# Reshaping a nanobody's interface with EXC-13

The starting design is a 120-residue nanobody modelled against a largely helical surface of Excretory canal abnormal exc-13 (EXC-13) from Caenorhabditis elegans.

Target sequence: ASVATASAKGSNCTVQDGYAALMCLVRLSDFAEKVDNLDMNDKTKLKEFKRSCDSLHSCYSNLNCTTKSDDEKDKYVESIKQYCDAVVYVSDGFSKCSDKLNEKKSKCFDDWDPIPNKIHLEEDEAKIEKIKNEACKTYFGKDDCMKKEITETCGKEEWDSFRKQFVNLSGGLVSKCDFSRFE

Starting design: QVQLVESGGGMVQPGGSLRLSCAASGFTVSKYLMSWVRRAPGKGPEWVSVIFEGDGRTSYADSVEGRFTISRDNAKNTLYLQMNSLKPEDTALYYCARLRTLLFRLVIYWGQGTQVTVSS

Co-folded model of the target and the binder:
């Protein structure tokens, strides 16, 4: 990068860079709404989420004038992709298992929501980190009920796939949780 | 408590200048993406300018580039918009906004706005 432009006061993004950044924020708001309304039992809501997820990922991947360091941007973009991949996995690769869980009316599966609610309303960084760390404890449901439900209903191999997918995602959504208990 | 208070609006003739201020409290201005947005009578919001957190790179809407300058004073925790060569179409209520993202969520805080009127 040009030495003089990286940190200079008045170092400018193009007009199009500004519009692109604002467009990505609009897509982020749509994505957040779809995350709040995500329902693994509703194919329409899953389809809407997939579209919003792809739209958000494409927007940030192409953003030239970003406020984050390259490493922070790459991690953010990767976490979007990981979340998208996890939803695709649940809707496609996990679908036979999810059908069985729905047929038995698994309360654990119905209630499973790993993302901390309303964390974005908190301004205190220490409280935010505490919320993220506590979310680790219930990431796979109360008392890790998702492990038991998936293993009993669909088999250990299906649990291993599910676990790998969502452990990979966890650092981008909550905290870098210790999941060694599943090893 | 996050608060944004805009000031510096007023009436000015075409070709004149004004400087808007946005006094921020409850957070550090340089840590967030800050923006000026305007709303002309009967119209929806129009993005005017943005200053990015950290290194302070800036961007402007095509309609104001070259005439407006966004800046911040970190010691005073204040955002500014210097408006030169004002035109009647710049007449609007001007808002200062703080944009924050956390876990794929966006929260926007707005001030009350300050009126800019450009008329002959």
């Amino acid at each position: 990068a040009s030495v003089a432009t990286a940190s200079a006061k008045g170092s400018n993004c193009t007009v199009q860079d500004g519009y692109a950044a604002l467009m990505c924020l609009v897509r982020l708001s749509d994505f957040a709404e779809k995350v709040d309304n995500l329902d693994m039992n509703d194919k329409t809501k899953l389809k809407e989420f997939k579209r919003s997820c792809d739209s958000l990922h494409s927007c940030y991947s192409n953003l030239n004038c970003t406020t984050k360091s390259d490493d922070e941007k790459d991690k953010y973009v990767e976490s979007i992709k990981q979340y998208c991949d996890a939803v695709v996995y649940v809707s496609d690769g996990f679908s036979k298992c999810s059908d069985k869980l729905n047929e038995k009316k698994s309360k654990c599966f119905d209630d499973w929501d790993p993302i901390p609610n309303k964390i974005h309303l908190e301004e205190d960084e220490a409280k935010i980190e505490k919320i993220k760390n506590e979310a680790c404890k219930t990431y796979f449901g109360k008392d890790d009920c998702m492990k038991k439900e998936i293993t009993e209903t669909c088999g250990k191999e299906e649990w291993d796939s599910f676990r790998k997918q969502f452990v990979n995602l966890s650092g981008g959504l909550v905290s870098k949780c210790d999941f060694s208990r599943f090893e | 408590q996050v608060q944004l208070v805009e000031s510096g609006g007023g009436m000015v003739q075409p070709g004149g200048s004004l400087r808007l201020s946005c006094a921020a409290s409850g957070f550090t201005v340089s840590k967030y993406l800050m923006s000026w947005v305007r709303r002309a009578p009967g119209k929806g919001p129009e993005w005017v300018s943005v200053i990015f957190e950290g290194d302070g790179r800036t961007s402007y809407a095509d309609s104001v580039e070259g005439r407006f300058t966004i800046s911040r004073d970190n010691a005073k925790n204040t955002l500014y918009l210097q408006m030169n060569s004002l035109k009647p179409e710049d007449t609007a209520l001007y808002y200062c906004a703080r944009l924050r993202t956390l876990l794929f969520r966006l929260v926007i805080y707005w001030g009350q706005g300050t009126q800019v009127t450009v008329s002959s």

Numbering is sequential along each chain and follows no antibody scheme. The binder's CDR2 loop and framework residue W47 lie against the target around S11–L22 and C65–T67. CDR3 reaches across hydrophobic helix faces and forms salt bridges with target D36 and E123. Every structure and outcome here is computed, not measured.

## 1. F52Y/L99A

In CDR2, F52 rests against target C13, A21, C65 and T67, while L99 in CDR3 grazes target L25. Against the starting design, this variant is predicted to be far worse.

No reliable binding pose emerges. Either the added hydroxyl or the lost leucine bulk could be responsible, and neither edit is kept.

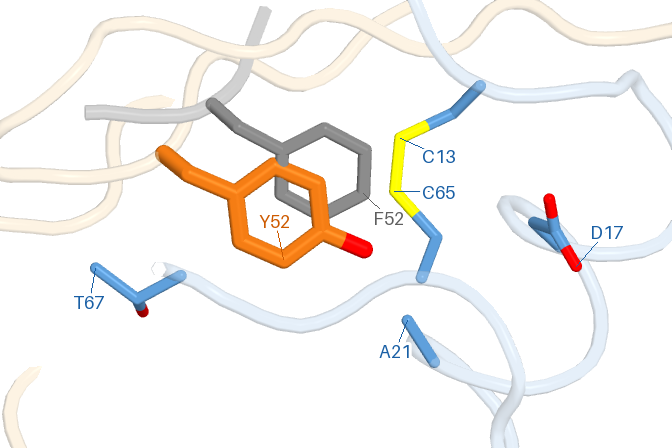
F52Y near target C13, A21, C65 and T67, with the old side chain gray, the new one orange and target residues blue. Here and below, any dashes link polar atoms that lie close in one sampled model; only those that persist from model to model count as bonds in the text.

## 2. L33I/T101V

L33 in CDR1 brushes target L25, and T101 in CDR3 lies against target L28. The variant shows enhanced predicted binding and becomes the best design so far.

Both positions keep their partners, while binder W47 gains contacts with target Y19, M23 and V26. Replacing threonine's hydroxyl with a methyl plausibly suits the neighbouring leucine, though either edit could carry the gain.

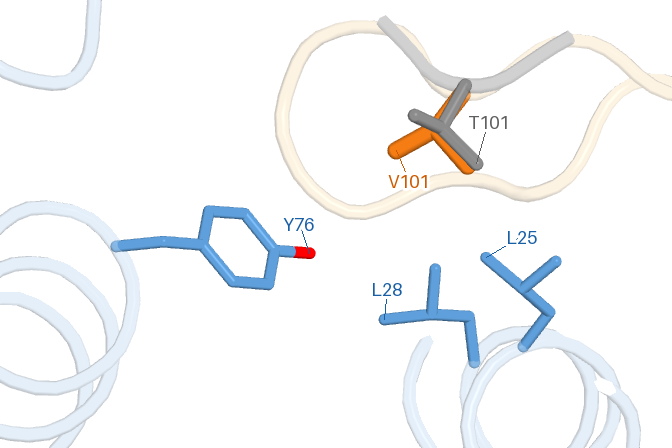
T101V beside target L25, L28 and Y76.

## 3. F104L/R105Q

In CDR3, F104 fills a pocket lined by target F31, Y76, S79, I80, Y83 and L173. R105 touches target A32 and H120 and pairs with D36. With both edits, predicted affinity falls steeply.

The binder can no longer be placed with confidence. Shrinking the pocket residue while removing a salt bridge probably weakens adjacent anchors.

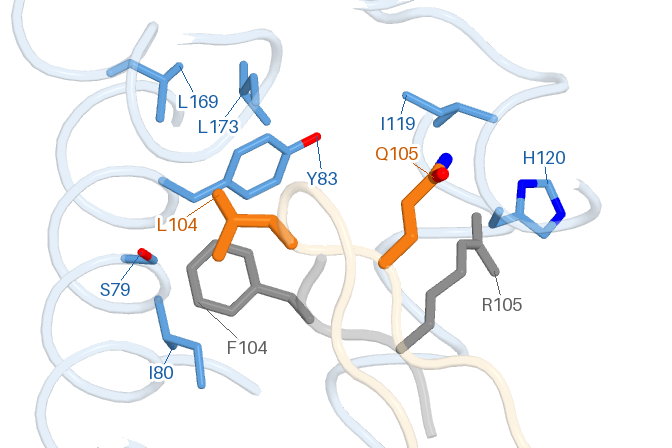
F104L/R105Q among target I80, Y83, H120 and L173.

## 4. L106I

L106 in CDR3 leans on target L25. Compared with the best design so far, L106I is predicted to be much worse.

The pose becomes uncertain. Isoleucine matches leucine in size but branches nearer the backbone, so shape appears to matter here beyond hydrophobicity.

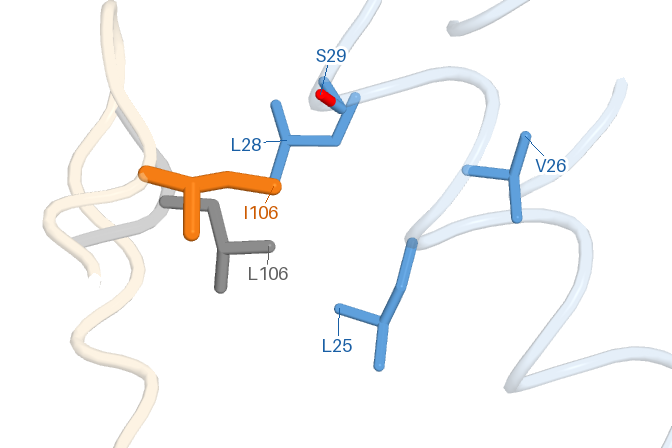
L106I beside target L25, V26, L28 and S29.

## 5. F104L/R105F

Binder F104 occupies the aromatic pocket, and R105 bridges to target D36. Predicted binding is diminished in this variant.

L104 stays in the pocket but loses target Y76 and S79. F105 gives up the salt bridge and lies against target A32, N117, I119 and H120. That packing may explain why phenylalanine costs less than the glutamine of variant 3.

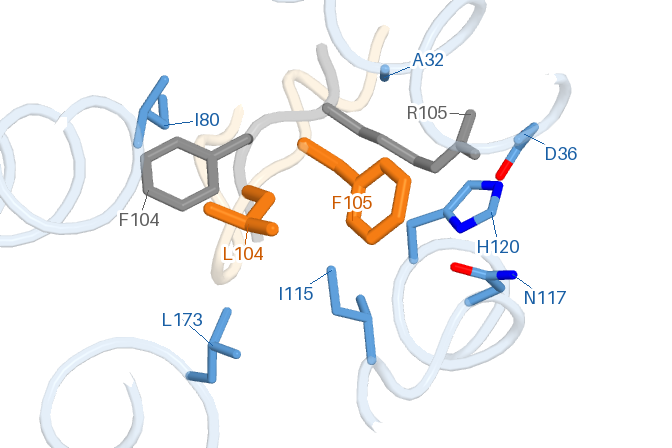
F104L/R105F among target A32, D36, I80, N117 and H120.

## 6. R98Y/L106I

R98 in CDR3 forms a salt bridge with target E123, and L106 meets target L25. Should the binder carry this pair, its affinity is expected to drop sharply.

There is no dependable pose to inspect. L106I does similar damage alone, so the cost of losing R98 remains unclear.

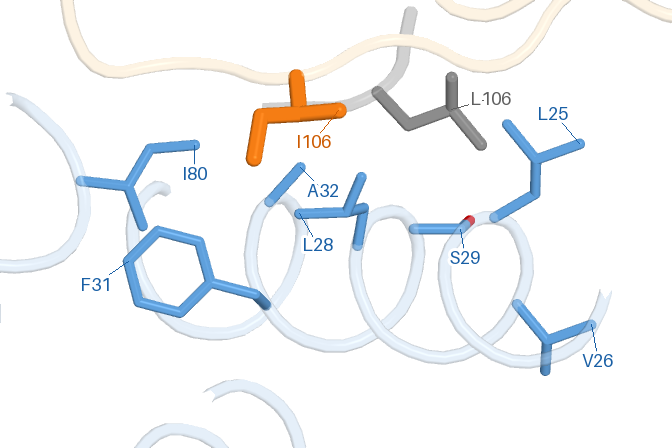
L106I with target L25, V26, S29 and A32.

## 7. R105E/V107Q

Binder R105 pairs with target D36, and both it and V107 in CDR3 touch target H120. The prediction places this variant far below the best design so far.

Its placement is unreliable. Glutamate probably repels target D36, and glutamine may be a poor substitute for valine's small nonpolar surface.

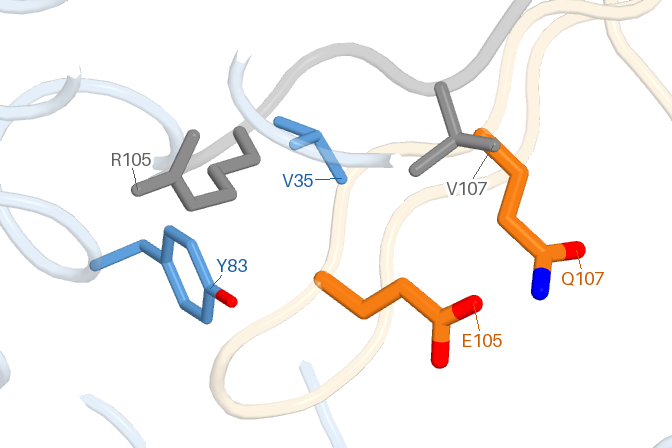
R105E/V107Q near target V35 and Y83, with the old binder laid onto the new pose.

## 8. F104T

The ring of binder F104 sits among target F31, Y76, I80 and Y83. With threonine there, predicted binding is greatly diminished.

No convincing pose remains. This single edit suggests that a small polar side chain cannot satisfy the hydrophobic pocket.

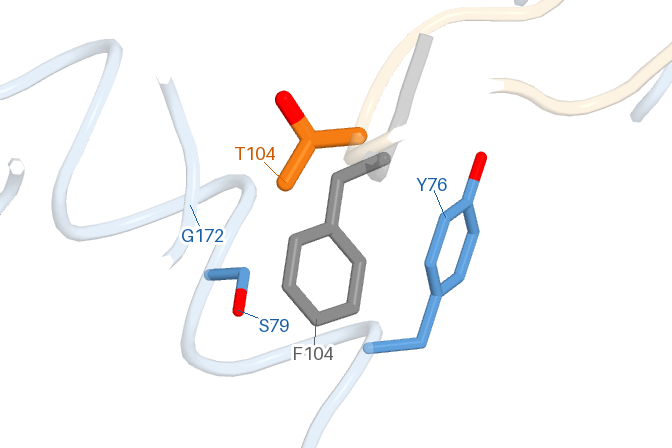
F104T near target Y76, S79 and G172, with the old binder laid onto the new pose.

## 9. R100N/R105N

R100 in CDR3 hydrogen-bonds to the backbone of target E122, while R105 pairs with target D36. If both become asparagine, modelled affinity falls a long way.

The complex is poorly defined. Asparagine can form hydrogen bonds, but it lacks arginine's charge and probably the necessary reach.

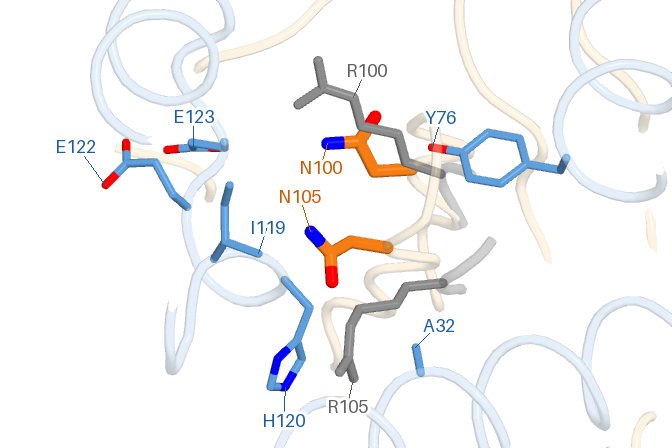
R100N/R105N near target A32, H120, E122 and E123, with the old binder laid onto the new pose.

## 10. F52W/L102Y

Binder F52 now touches target G18, A21 and T67, and L102 in CDR3 meets target I119, H120 and I128. This variant is predicted to beat the best design so far, and both edits carry forward.

W52 reaches target L22 and L25, Y102 keeps leucine's partners, and binder Y32 gains a hydrogen bond to target E123. Tryptophan's broader ring may cover the helix better, although its contribution is not isolated.

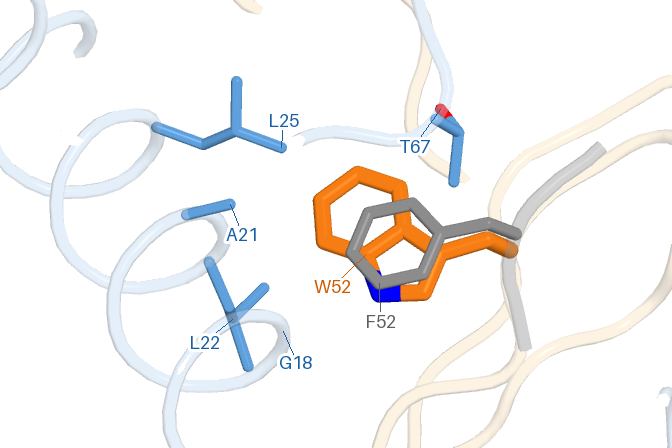
F52W against target A21, L22, L25 and T67.

## 11. L103G/V107R

L103 in CDR3 touches target L173 and makes a backbone hydrogen bond to target Y76. V107 now only skims target H120 and L121. Together, the edits diminish predicted binding.

G103 makes little contact, while R107 bonds to the backbone of target L121. Binder Y32 and R100 lose hydrogen bonds to target E123 and H120, respectively, which may outweigh the new bond.

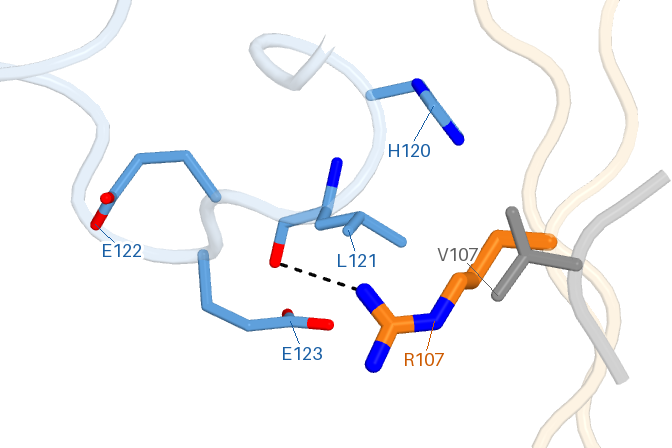
V107R beside target H120, L121, E122 and E123.

## 12. Y102M/F104W

Binder Y102 lies against target I119, H120 and I128, and F104 fills its pocket. Should the binder take both edits, its affinity is expected to fall.

M102 loses target I119. W104 hydrogen-bonds to target S79 and reaches L169, but leaves F31 and I80. The larger ring may fit less well, though the loss of tyrosine could also matter.

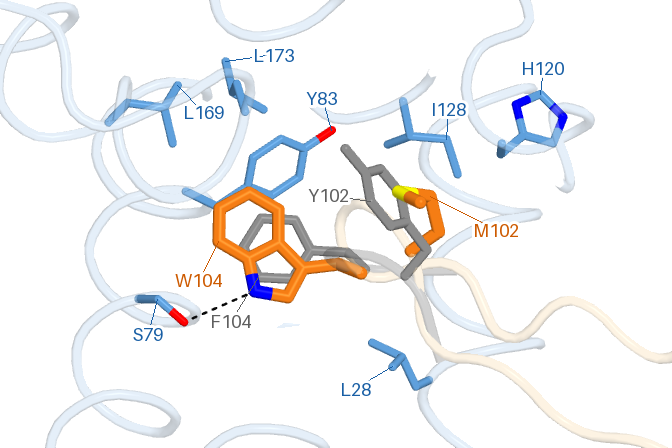
Y102M/F104W among target S79, Y83, H120, I128 and L169.

## 13. L103G

Binder L103 contacts target Y76 and L173. Relative to the best design so far, L103G is predicted to be better, and it is kept.

G103 merely brushes target G172, so local contacts do not explain the gain. Elsewhere, binder W52 reaches target A8, and E53 forms a salt bridge with target K9. Glycine may let the binder settle differently. The comparison also points to V107R as the harmful edit in variant 11.

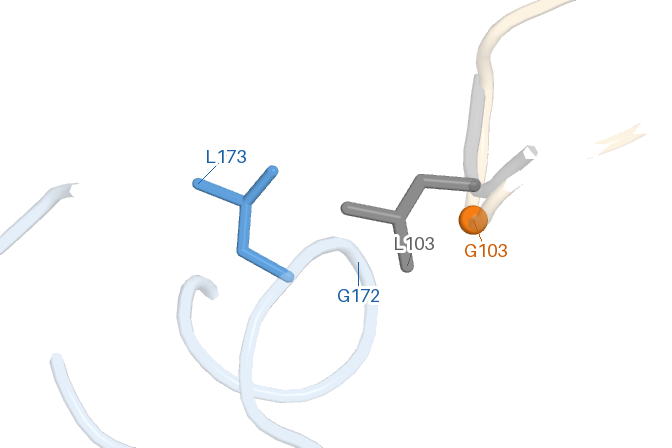
L103G beside target G172 and L173.

## 14. V101N/G103H

Binder V101 now lightly touches target S2, A4, T5, L25 and L28, and G103 grazes target G172. The variant's predicted binding is severely diminished.

N101 hydrogen-bonds to target Y76, and H103 to the backbone of target G172. However, the pose shifts, and binder W52 loses target T5, A8 and L25. The new polar contacts seem to come at the expense of useful packing.

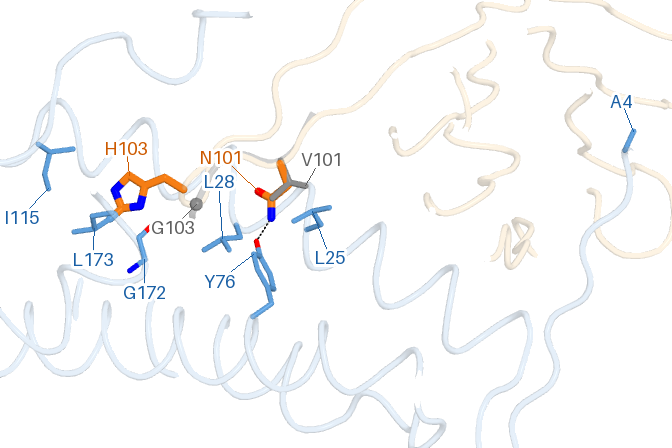
V101N/G103H among target L25, Y76, G172 and L173.

## 15. V101T/V107R

Binder V101 skims target L25 and L28, while V107 rests on target H120. With these edits in place, computed affinity falls.

T101 makes only light contact. R107 bonds to the backbone of target H120 and E122, but CDR2 loses packing against target T5, A8 and K9. Arginine again appears unhelpful here, though T101 may share the cost.

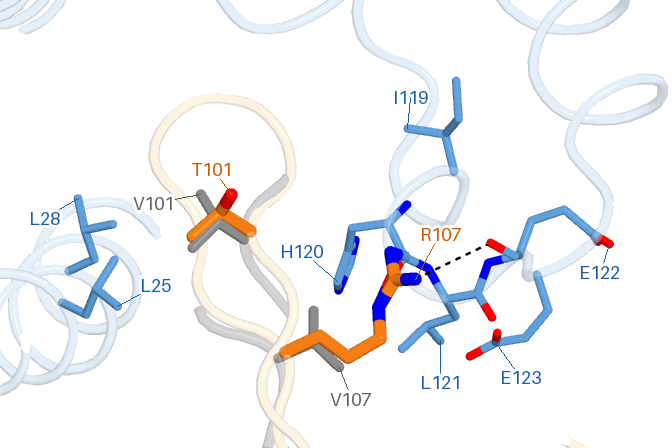
V101T/V107R near target L25, L28, H120, L121 and E122.

## 16. E53V

E53 in CDR2 lies against target K9 and forms a salt bridge with it. E53V is predicted to be about equivalent to the best design so far, which keeps E53.

V53 scarcely reaches the lysine, while binder R57 gains bonds to the backbone of target S11 and C13. These may compensate, or the salt bridge to this loop may be worth little.

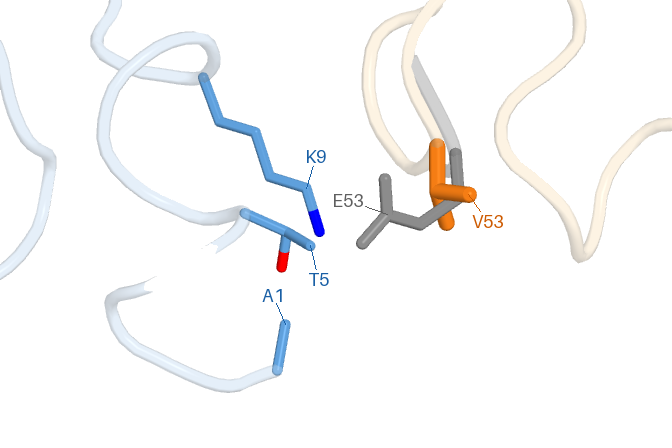
E53V near target A1, T5 and K9.

## 17. R100D/R105T

Binder R100 bonds to the backbone of target H120 and E122, and R105 pairs with target D36. Should both be replaced this way, affinity is expected to plunge.

No trustworthy pose results. Threonine cannot keep the salt bridge, and aspartate is probably unwelcome near target E122 and E123.

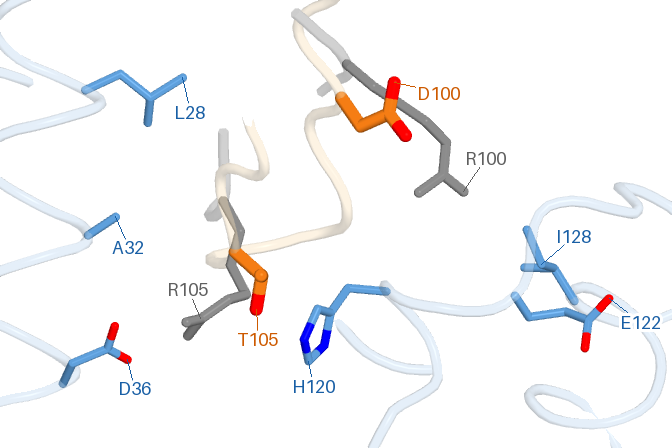
R100D/R105T among target A32, D36, H120 and E122.

## The best design and what the target favors

Variant 13 is the best overall, carrying L33I/F52W/T101V/L102Y/L103G. It is predicted to be far better than the start, with a confidently modelled interface.

Final design: QVQLVESGGGMVQPGGSLRLSCAASGFTVSKYIMSWVRRAPGKGPEWVSVIWEGDGRTSYADSVEGRFTISRDNAKNTLYLQMNSLKPEDTALYYCARLRVYGFRLVIYWGQGTQVTVSS

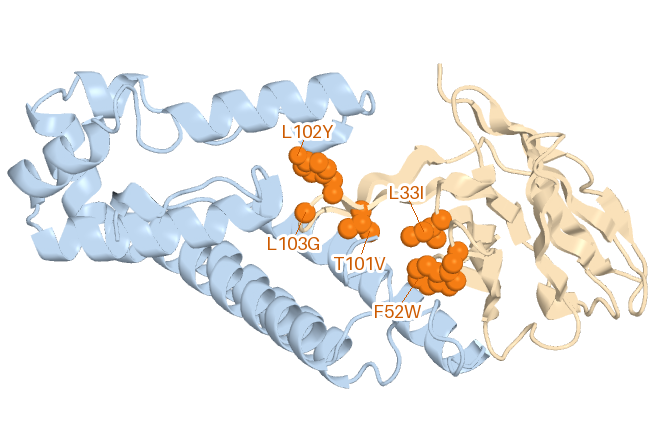
The final complex, with the target pale blue, the binder pale orange and side chains that differ from the start as orange spheres.

The predictions favor a hydrophobic core in CDR3, with phenylalanine at 104 in the pocket around target F31, Y76, I80 and Y83, and leucine at 106 against target L25. Around it, they favor arginines at binder 98, 100 and 105, facing target E123, the H120/E122 backbone and D36, although these are only ever replaced alongside other edits.

The preferred designs also place large aromatics at binder 52 and 102 and nonpolar residues at 33 and 101, each supported as a pair. Glycine is favored over leucine at 103, and valine over arginine at 107, while 53 accepts glutamate or valine.

The predictions argue against a small polar residue at 104, isoleucine at 106, and short polar or acidic replacements for R100 and R105. They also caution against adding hydrogen bonds that cost packing elsewhere in the interface.